Designing a minibinder for mannose-6-phosphate isomerase

Target, mannose-6-phosphate isomerase: MIPKINLDNKLKEIEKPWSPIEVARINEYVIRMALFNGEYHWHKHTNEDELFYVYRGSIVIQLRDFPDIVLHEGEMALVPRGVEHCPKALEPSYVLMFEPAVLKSKGD

Starting binder: NEKEDKRQFRKASNEMFKEAQKVLKAIEEVKEKGGDKKRIARRFLRIEKRLAKKIKKEVTNKEQKRDLLRELYLFFRSARKRLAQ

Every structure and every effect on binding described here comes from computation, not from experiment.

Round 1. The binder's Phe17 rests against target Gly38, Ala89 and Leu90, and its Phe75 against target Leu90 and Glu91. Would isoleucine in place of Phe17, with alanine in place of Phe75, make a stronger or a weaker candidate? Result: Weaker, by prediction, so the starting binder remains the parent sequence, the design on which swaps are made. No reliable bound arrangement emerges. Lost packing around target Leu90 is a plausible cause, though neither swap can be singled out.

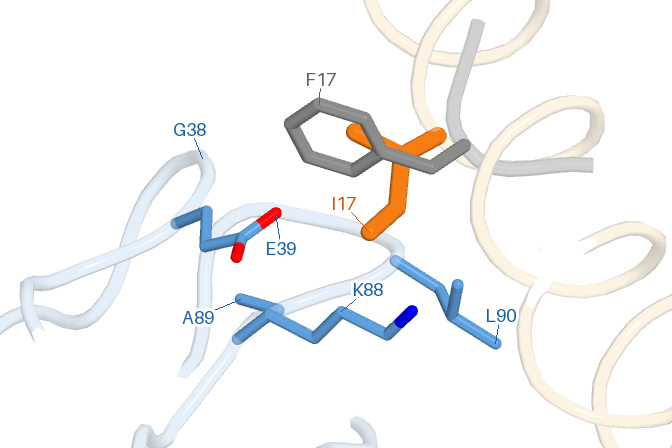
Isoleucine in place of Phe17 near target Gly38, Ala89 and Leu90, with the old side chain gray, the new one orange and target residues blue. Each close-up shows one of several predicted models, with close polar atoms joined by dashes; the discussion ignores those that don't recur across predictions.

Round 2. Arg70, on the binder's third helix, leans on target His72 and forms a salt bridge with target Glu75. If you tried leucine in its place, what would you anticipate? Result: Essentially no change in predicted binding, and the parent sequence stays. Leucine makes no lasting contact with the target, suggesting that arginine's contacts bring little net benefit.

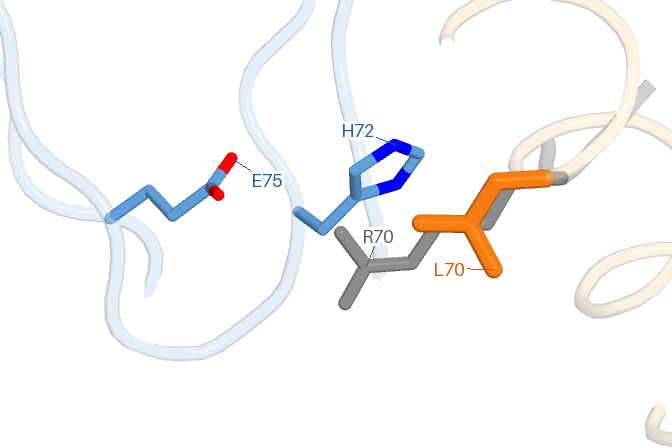
Leucine in place of Arg70, with target His72 and Glu75.

Round 3. Binder Glu71 lies against target Val70, His72 and Leu90, while binder Phe75 covers target Leu90 and Glu91. Suppose serine were put in place of Glu71 and lysine in place of Phe75. What would happen? Result: Binding is predicted to weaken, and the pair is dropped. The binder cannot be placed with confidence. A short polar side chain and a charged one may cover the hydrophobic target Leu90 poorly.

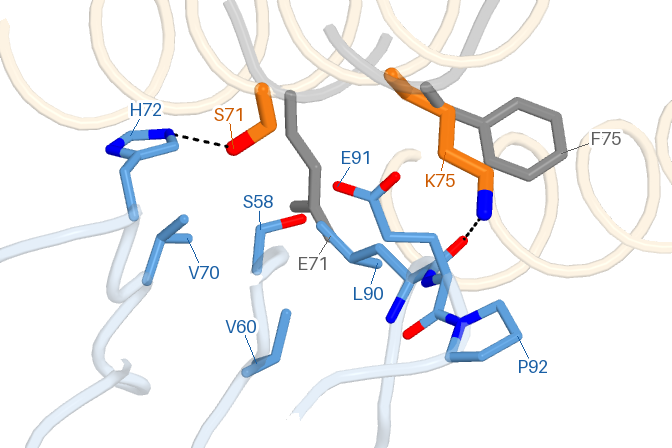
Serine in place of Glu71 and lysine in place of Phe75, with target Val70, His72, Leu90 and Glu91.

Round 4. From the binder's first helix, Phe17 reaches target Gly38, Ala89 and Leu90. Should leucine in place of Phe17 count as a gain for binding? Result: No, it is a predicted loss and is not kept. The bound position becomes uncertain, so this parent sequence may rely on the broad ring to seat itself.

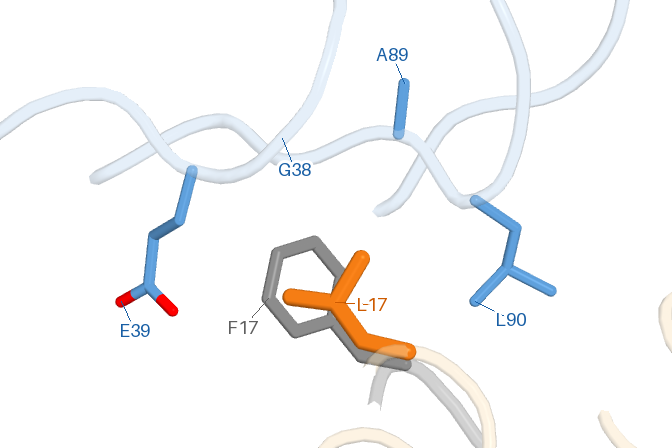
Leucine in place of Phe17, with target Gly38, Ala89 and Leu90.

Round 5. Binder Arg10 lies along target Gln62 and pairs its charge with target Asp68. With asparagine in its place, would binding suffer? Result: Yes, predicted binding suffers, so arginine stays. No dependable complex emerges, perhaps because the shorter, neutral asparagine cannot replace the salt bridge.

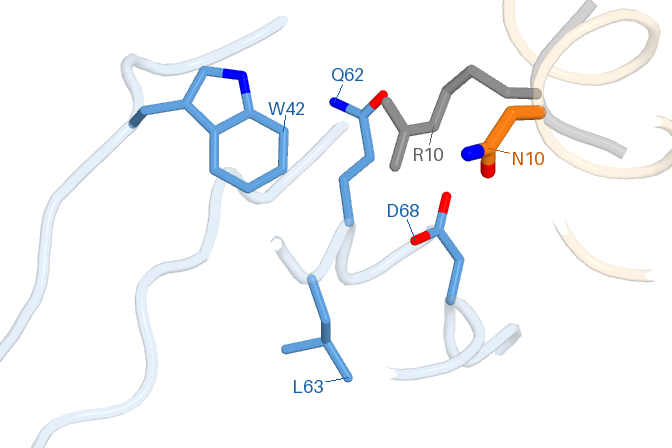
Asparagine in place of Arg10, with target Gln62 and Asp68.

Round 6. Binder Arg70 touches target His72 and bridges to target Glu75. Would lysine in its place make a stronger or a weaker candidate? Result: Stronger, the prediction suggests, and this becomes the parent sequence. Lysine keeps the His72 contact without the salt bridge. Elsewhere, binder Phe9 gains target Val60 and binder Phe17 gains target Glu39, so the benefit may come from a subtle reseating of the first helix.

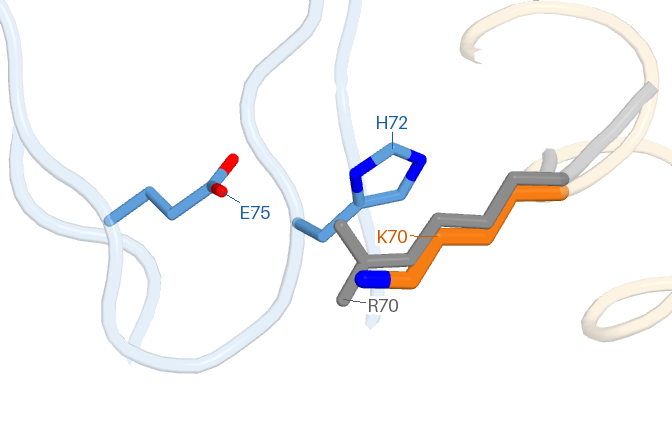
Lysine in place of Arg70, with target His72 and Glu75.

Round 7. Binder Ser13 hydrogen-bonds to target Lys88, and binder Leu74 grazes target His72 and Glu91. If you tried phenylalanine in place of Ser13 and glutamine in place of Leu74, what would you anticipate? Result: Essentially no change in computed binding, and neither is kept. The ring lies against target Val60, Lys88 and Leu90, while glutamine skims target Ser58 and His72. Binder Glu71 gains a hydrogen bond to target Ser58, and binder Phe17 leaves target Glu39. The new contacts may simply offset those lost.

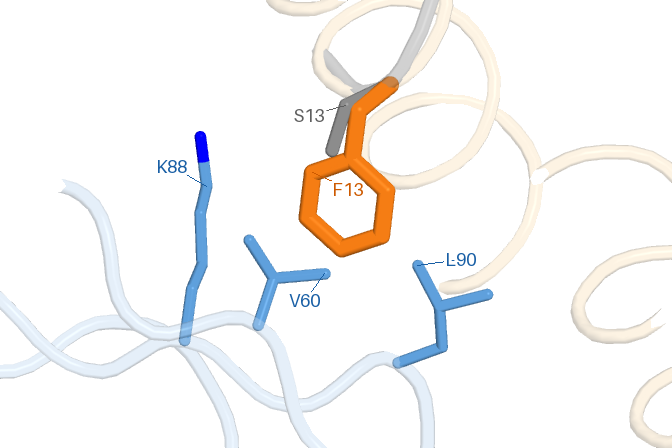
Phenylalanine in place of Ser13, with target Val60, Lys88 and Leu90.

Round 8. Binder Asp67 sits against target Val70, and binder Phe75 against target Leu90 and Glu91. Suppose serine were put in place of Asp67 and glycine in place of Phe75. What would happen? Result: Predicted binding weakens sharply, and the parent sequence stands. There is no trustworthy placement to inspect. Glycine removes the ring and may loosen the helix, although the serine could also contribute.

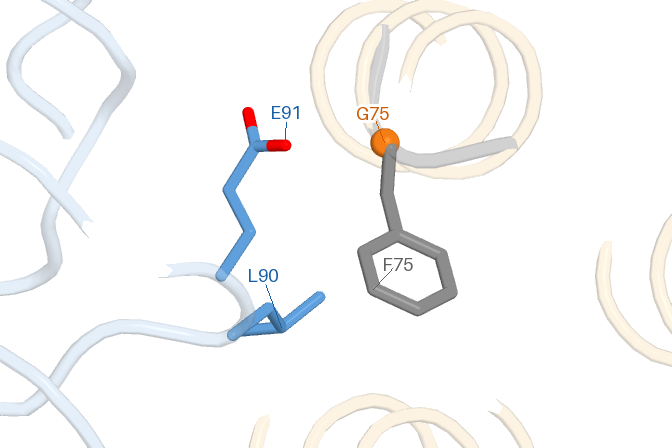
Glycine in place of Phe75, overlaid on the parent's bound position, with target Leu90 and Glu91.

Round 9. Binder Phe17 now contacts target Gly38, Glu39 and Ala89. Should alanine in its place count as a gain for binding? Result: No, it brings a large predicted loss and is discarded. The binder finds no convincing position, possibly because a lone methyl group leaves this patch uncovered.

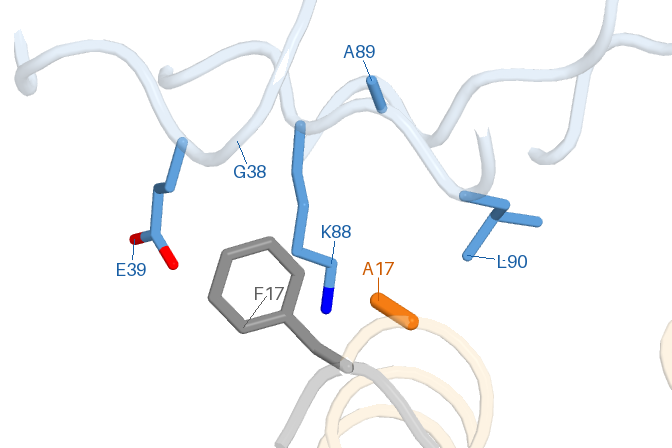
Alanine in place of Phe17, with target Gly38, Glu39 and Ala89.

Round 10. Binder Phe9 touches target Val60, Asp68 and Val70, and binder Glu71 touches target Leu90. With glutamine in place of Phe9 and methionine in place of Glu71, would binding suffer? Result: No, predicted binding improves greatly, and both swaps are carried forward. Glutamine rests on target Asp68 and hydrogen-bonds to its backbone. Methionine spans target Val60, Val70 and Leu90, with a backbone hydrogen bond to target His72. Binder Lys6, Arg10 and Asp67 also add contacts with target Phe66, Asp68 and His72, respectively. Methionine plausibly suits the hydrophobic patch better than a carboxylate does, but either swap could drive the gain.

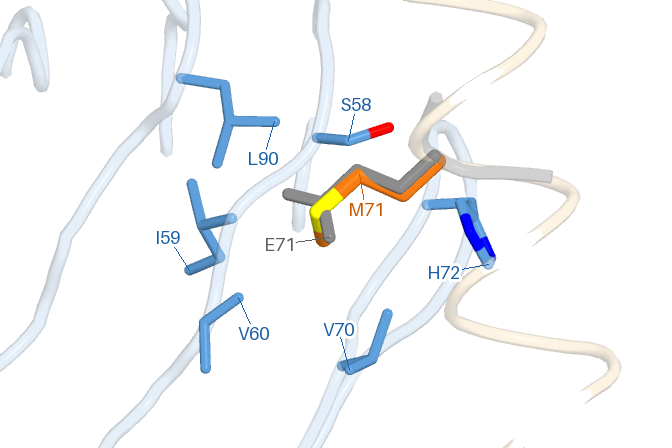
Methionine in place of Glu71, with target Val60, Val70, His72 and Leu90.

Round 11. Binder Phe17 now meets target Gly38, Glu39, Lys88, Ala89 and Leu90. Would leucine in its place make a stronger or a weaker candidate? Result: Stronger, by prediction, and it joins the parent sequence. Leucine settles against target Lys88 and Leu90, while binder Met71 loses its contacts with target Val70 and His72. The contacts alone do not explain the gain. This same swap hurt in round 4, so the intervening changes may have made the ring unnecessary.

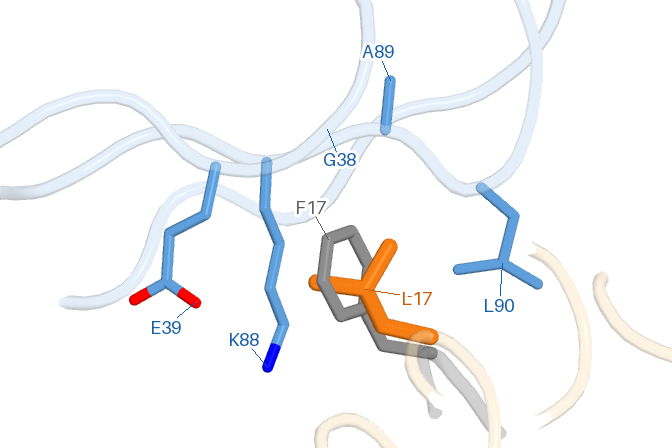
Leucine in place of Phe17, with target Gly38, Glu39, Lys88 and Leu90.

Round 12. Binder Ser13 hydrogen-bonds to target Lys88, and binder Leu24 brushes target Leu90, Glu91 and Pro92. If you tried threonine in place of Ser13 and isoleucine in place of Leu24, what would you anticipate? Result: A steep decline in predicted binding, so both are dropped. Threonine keeps the hydrogen bond and adds target Val60, isoleucine remains peripheral, and binder Met71 gains target Ile59. However, binder Lys6, Arg10 and Leu17 lose packing against target Phe66, Asp68 and Lys88, respectively. Both new side chains branch close to the backbone, which may unsettle the first helix.

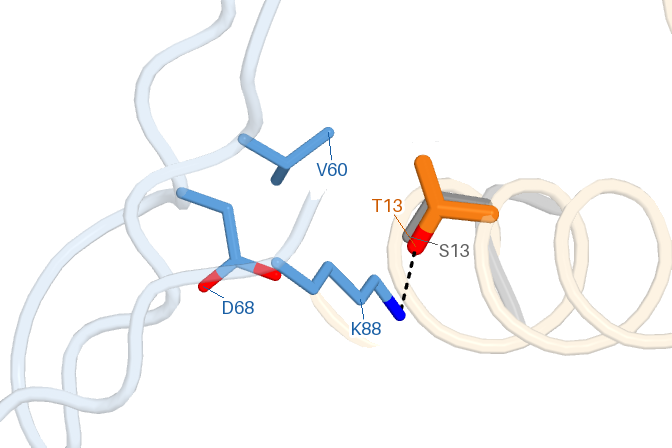
Threonine in place of Ser13, with target Val60, Asp68 and Lys88.

Round 13. Binder Lys6 and Arg10 both form salt bridges with target Asp68 and hydrogen-bond to the target backbone at Leu63. Lys6 also touches target Phe66 and bonds to its backbone, while Arg10 lies against target Trp42 and Gln62. Suppose isoleucine were put in place of Lys6 and lysine in place of Arg10. What would happen? Result: Binding is expected to weaken, and the parent sequence stays. Isoleucine contacts target Phe66 and Pro67, and the new lysine takes over the backbone bonds and a salt bridge, but misses Trp42 and Gln62. Binder Leu17 also leaves target Lys88. One positive side chain may be unable to do the work of two.

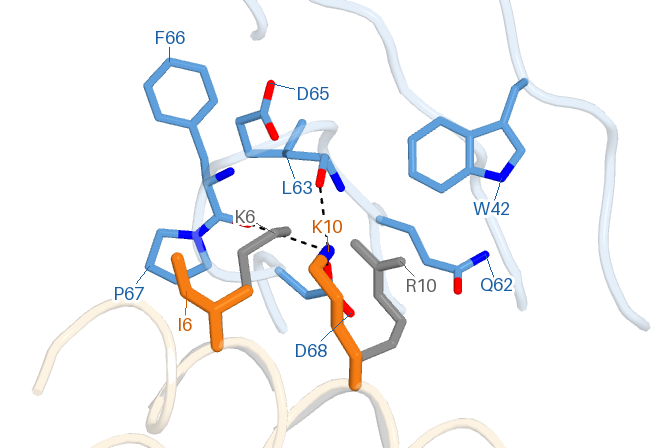
Isoleucine in place of Lys6 and lysine in place of Arg10, with target Trp42, Leu63, Phe66 and Asp68.

Round 14. Binder Leu17 nestles against target Lys88 and Leu90. Should arginine in its place count as a gain for binding? Result: No, the predicted loss is large, and leucine stays. Arginine keeps both contacts and adds a salt bridge to target Glu39, while binder Met71 gains target Ile59, so the contacts do not explain the drop. Holding a positive charge beside Lys88 and the nonpolar Leu90 may be costly.

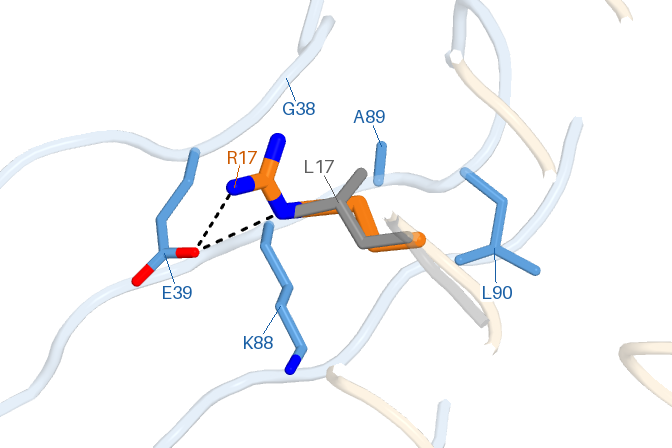
Arginine in place of Leu17, with target Glu39, Lys88 and Leu90.

Round 15. Binder Asn14 hydrogen-bonds to target Lys88, and binder Leu74 only skims target Ser58, His72 and Glu91. With aspartate in place of Asn14 and glycine in place of Leu74, would binding suffer? Result: No, modelled binding improves, and both are kept. Aspartate forms a salt bridge with Lys88, despite the like charge of target Glu39 nearby, and glycine makes no persistent contact. Binder Asp67 gains a hydrogen bond to target His72, and binder Met71 reaches target Ile59. The charge pair may help, as may the room left by leucine, but their effects cannot be separated.

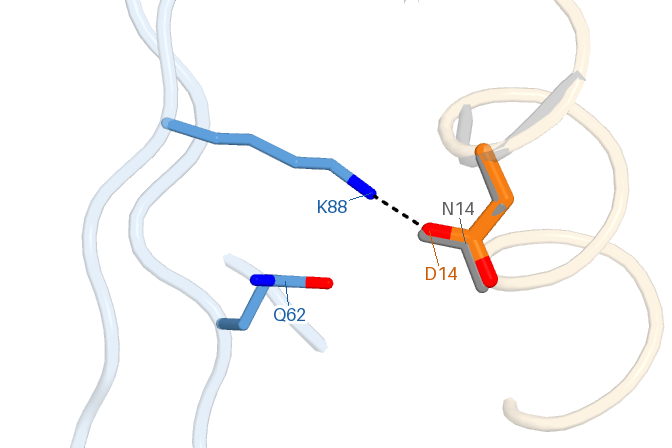
Aspartate in place of Asn14, with target Gln62 and Lys88.

Round 16. Binder Lys6 bonds to the target backbone at Leu63 and Phe66, leans on Phe66 and pairs with target Asp68. Would leucine in its place make a stronger or a weaker candidate? Result: Weaker, according to the prediction, so lysine stays. Leucine only grazes target Phe66, Pro67 and Asp68. This loop probably favors a charged hydrogen-bond donor, which a hydrocarbon cannot imitate.

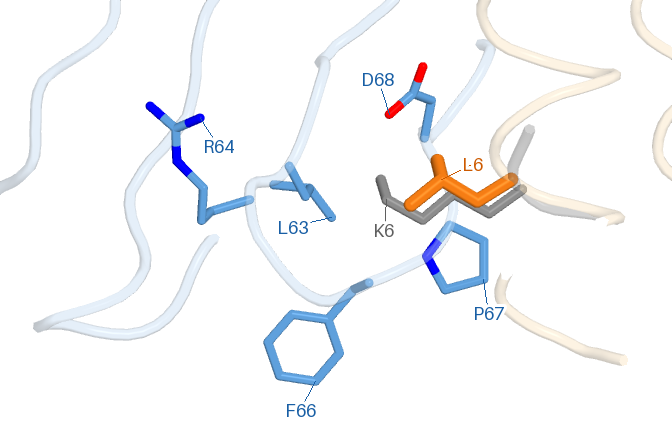
Leucine in place of Lys6, with target Leu63, Phe66, Pro67 and Asp68.

The best design overall comes from round 15: NEKEDKRQQRKASDEMLKEAQKVLKAIEEVKEKGGDKKRIARRFLRIEKRLAKKIKKEVTNKEQKRDLLKMLYGFFRSARKRLAQ

It carries Gln9, Asp14, Leu17, Lys70, Met71 and Gly74, and is predicted to bind far better than the start, with a confidently modelled interface.

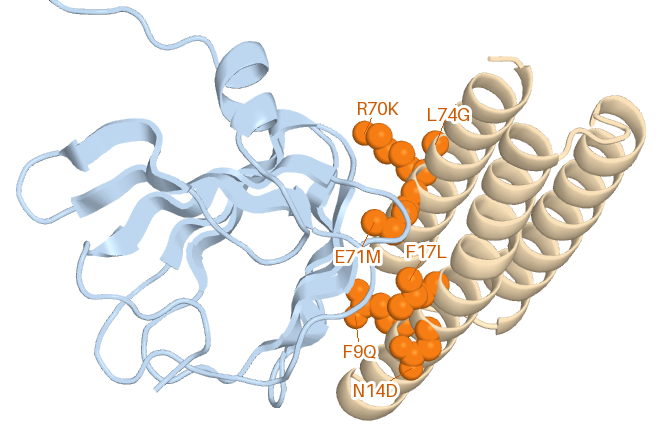
The whole final complex, with the target pale blue, the binder pale orange and side chains that differ from the start as orange spheres.

The predictions favor a binder that pairs a polar grip on the target's Asp68 loop with hydrophobic cover around its Val60 and Leu90. On the binder's first helix, that means long positive side chains, Lys6 and Arg10, for the loop, and nonpolar bulk at position 17, where the choice between leucine and phenylalanine depends on the rest of the sequence. Binder Ser13 and Asp14 offer polar partners to target Lys88, and binder Gln9 bonds to the loop's backbone. On the third helix, Met71 and Phe75 supply hydrophobic cover, and lysine is preferred at position 70. Support for binder positions 9, 13, 14, 71 and 75 comes only from paired swaps.

The predictions disfavor a hydrophobic residue at binder position 6, asparagine at 10, alanine or arginine at 17, combinations that remove Phe75, and threonine at 13 together with isoleucine at 24.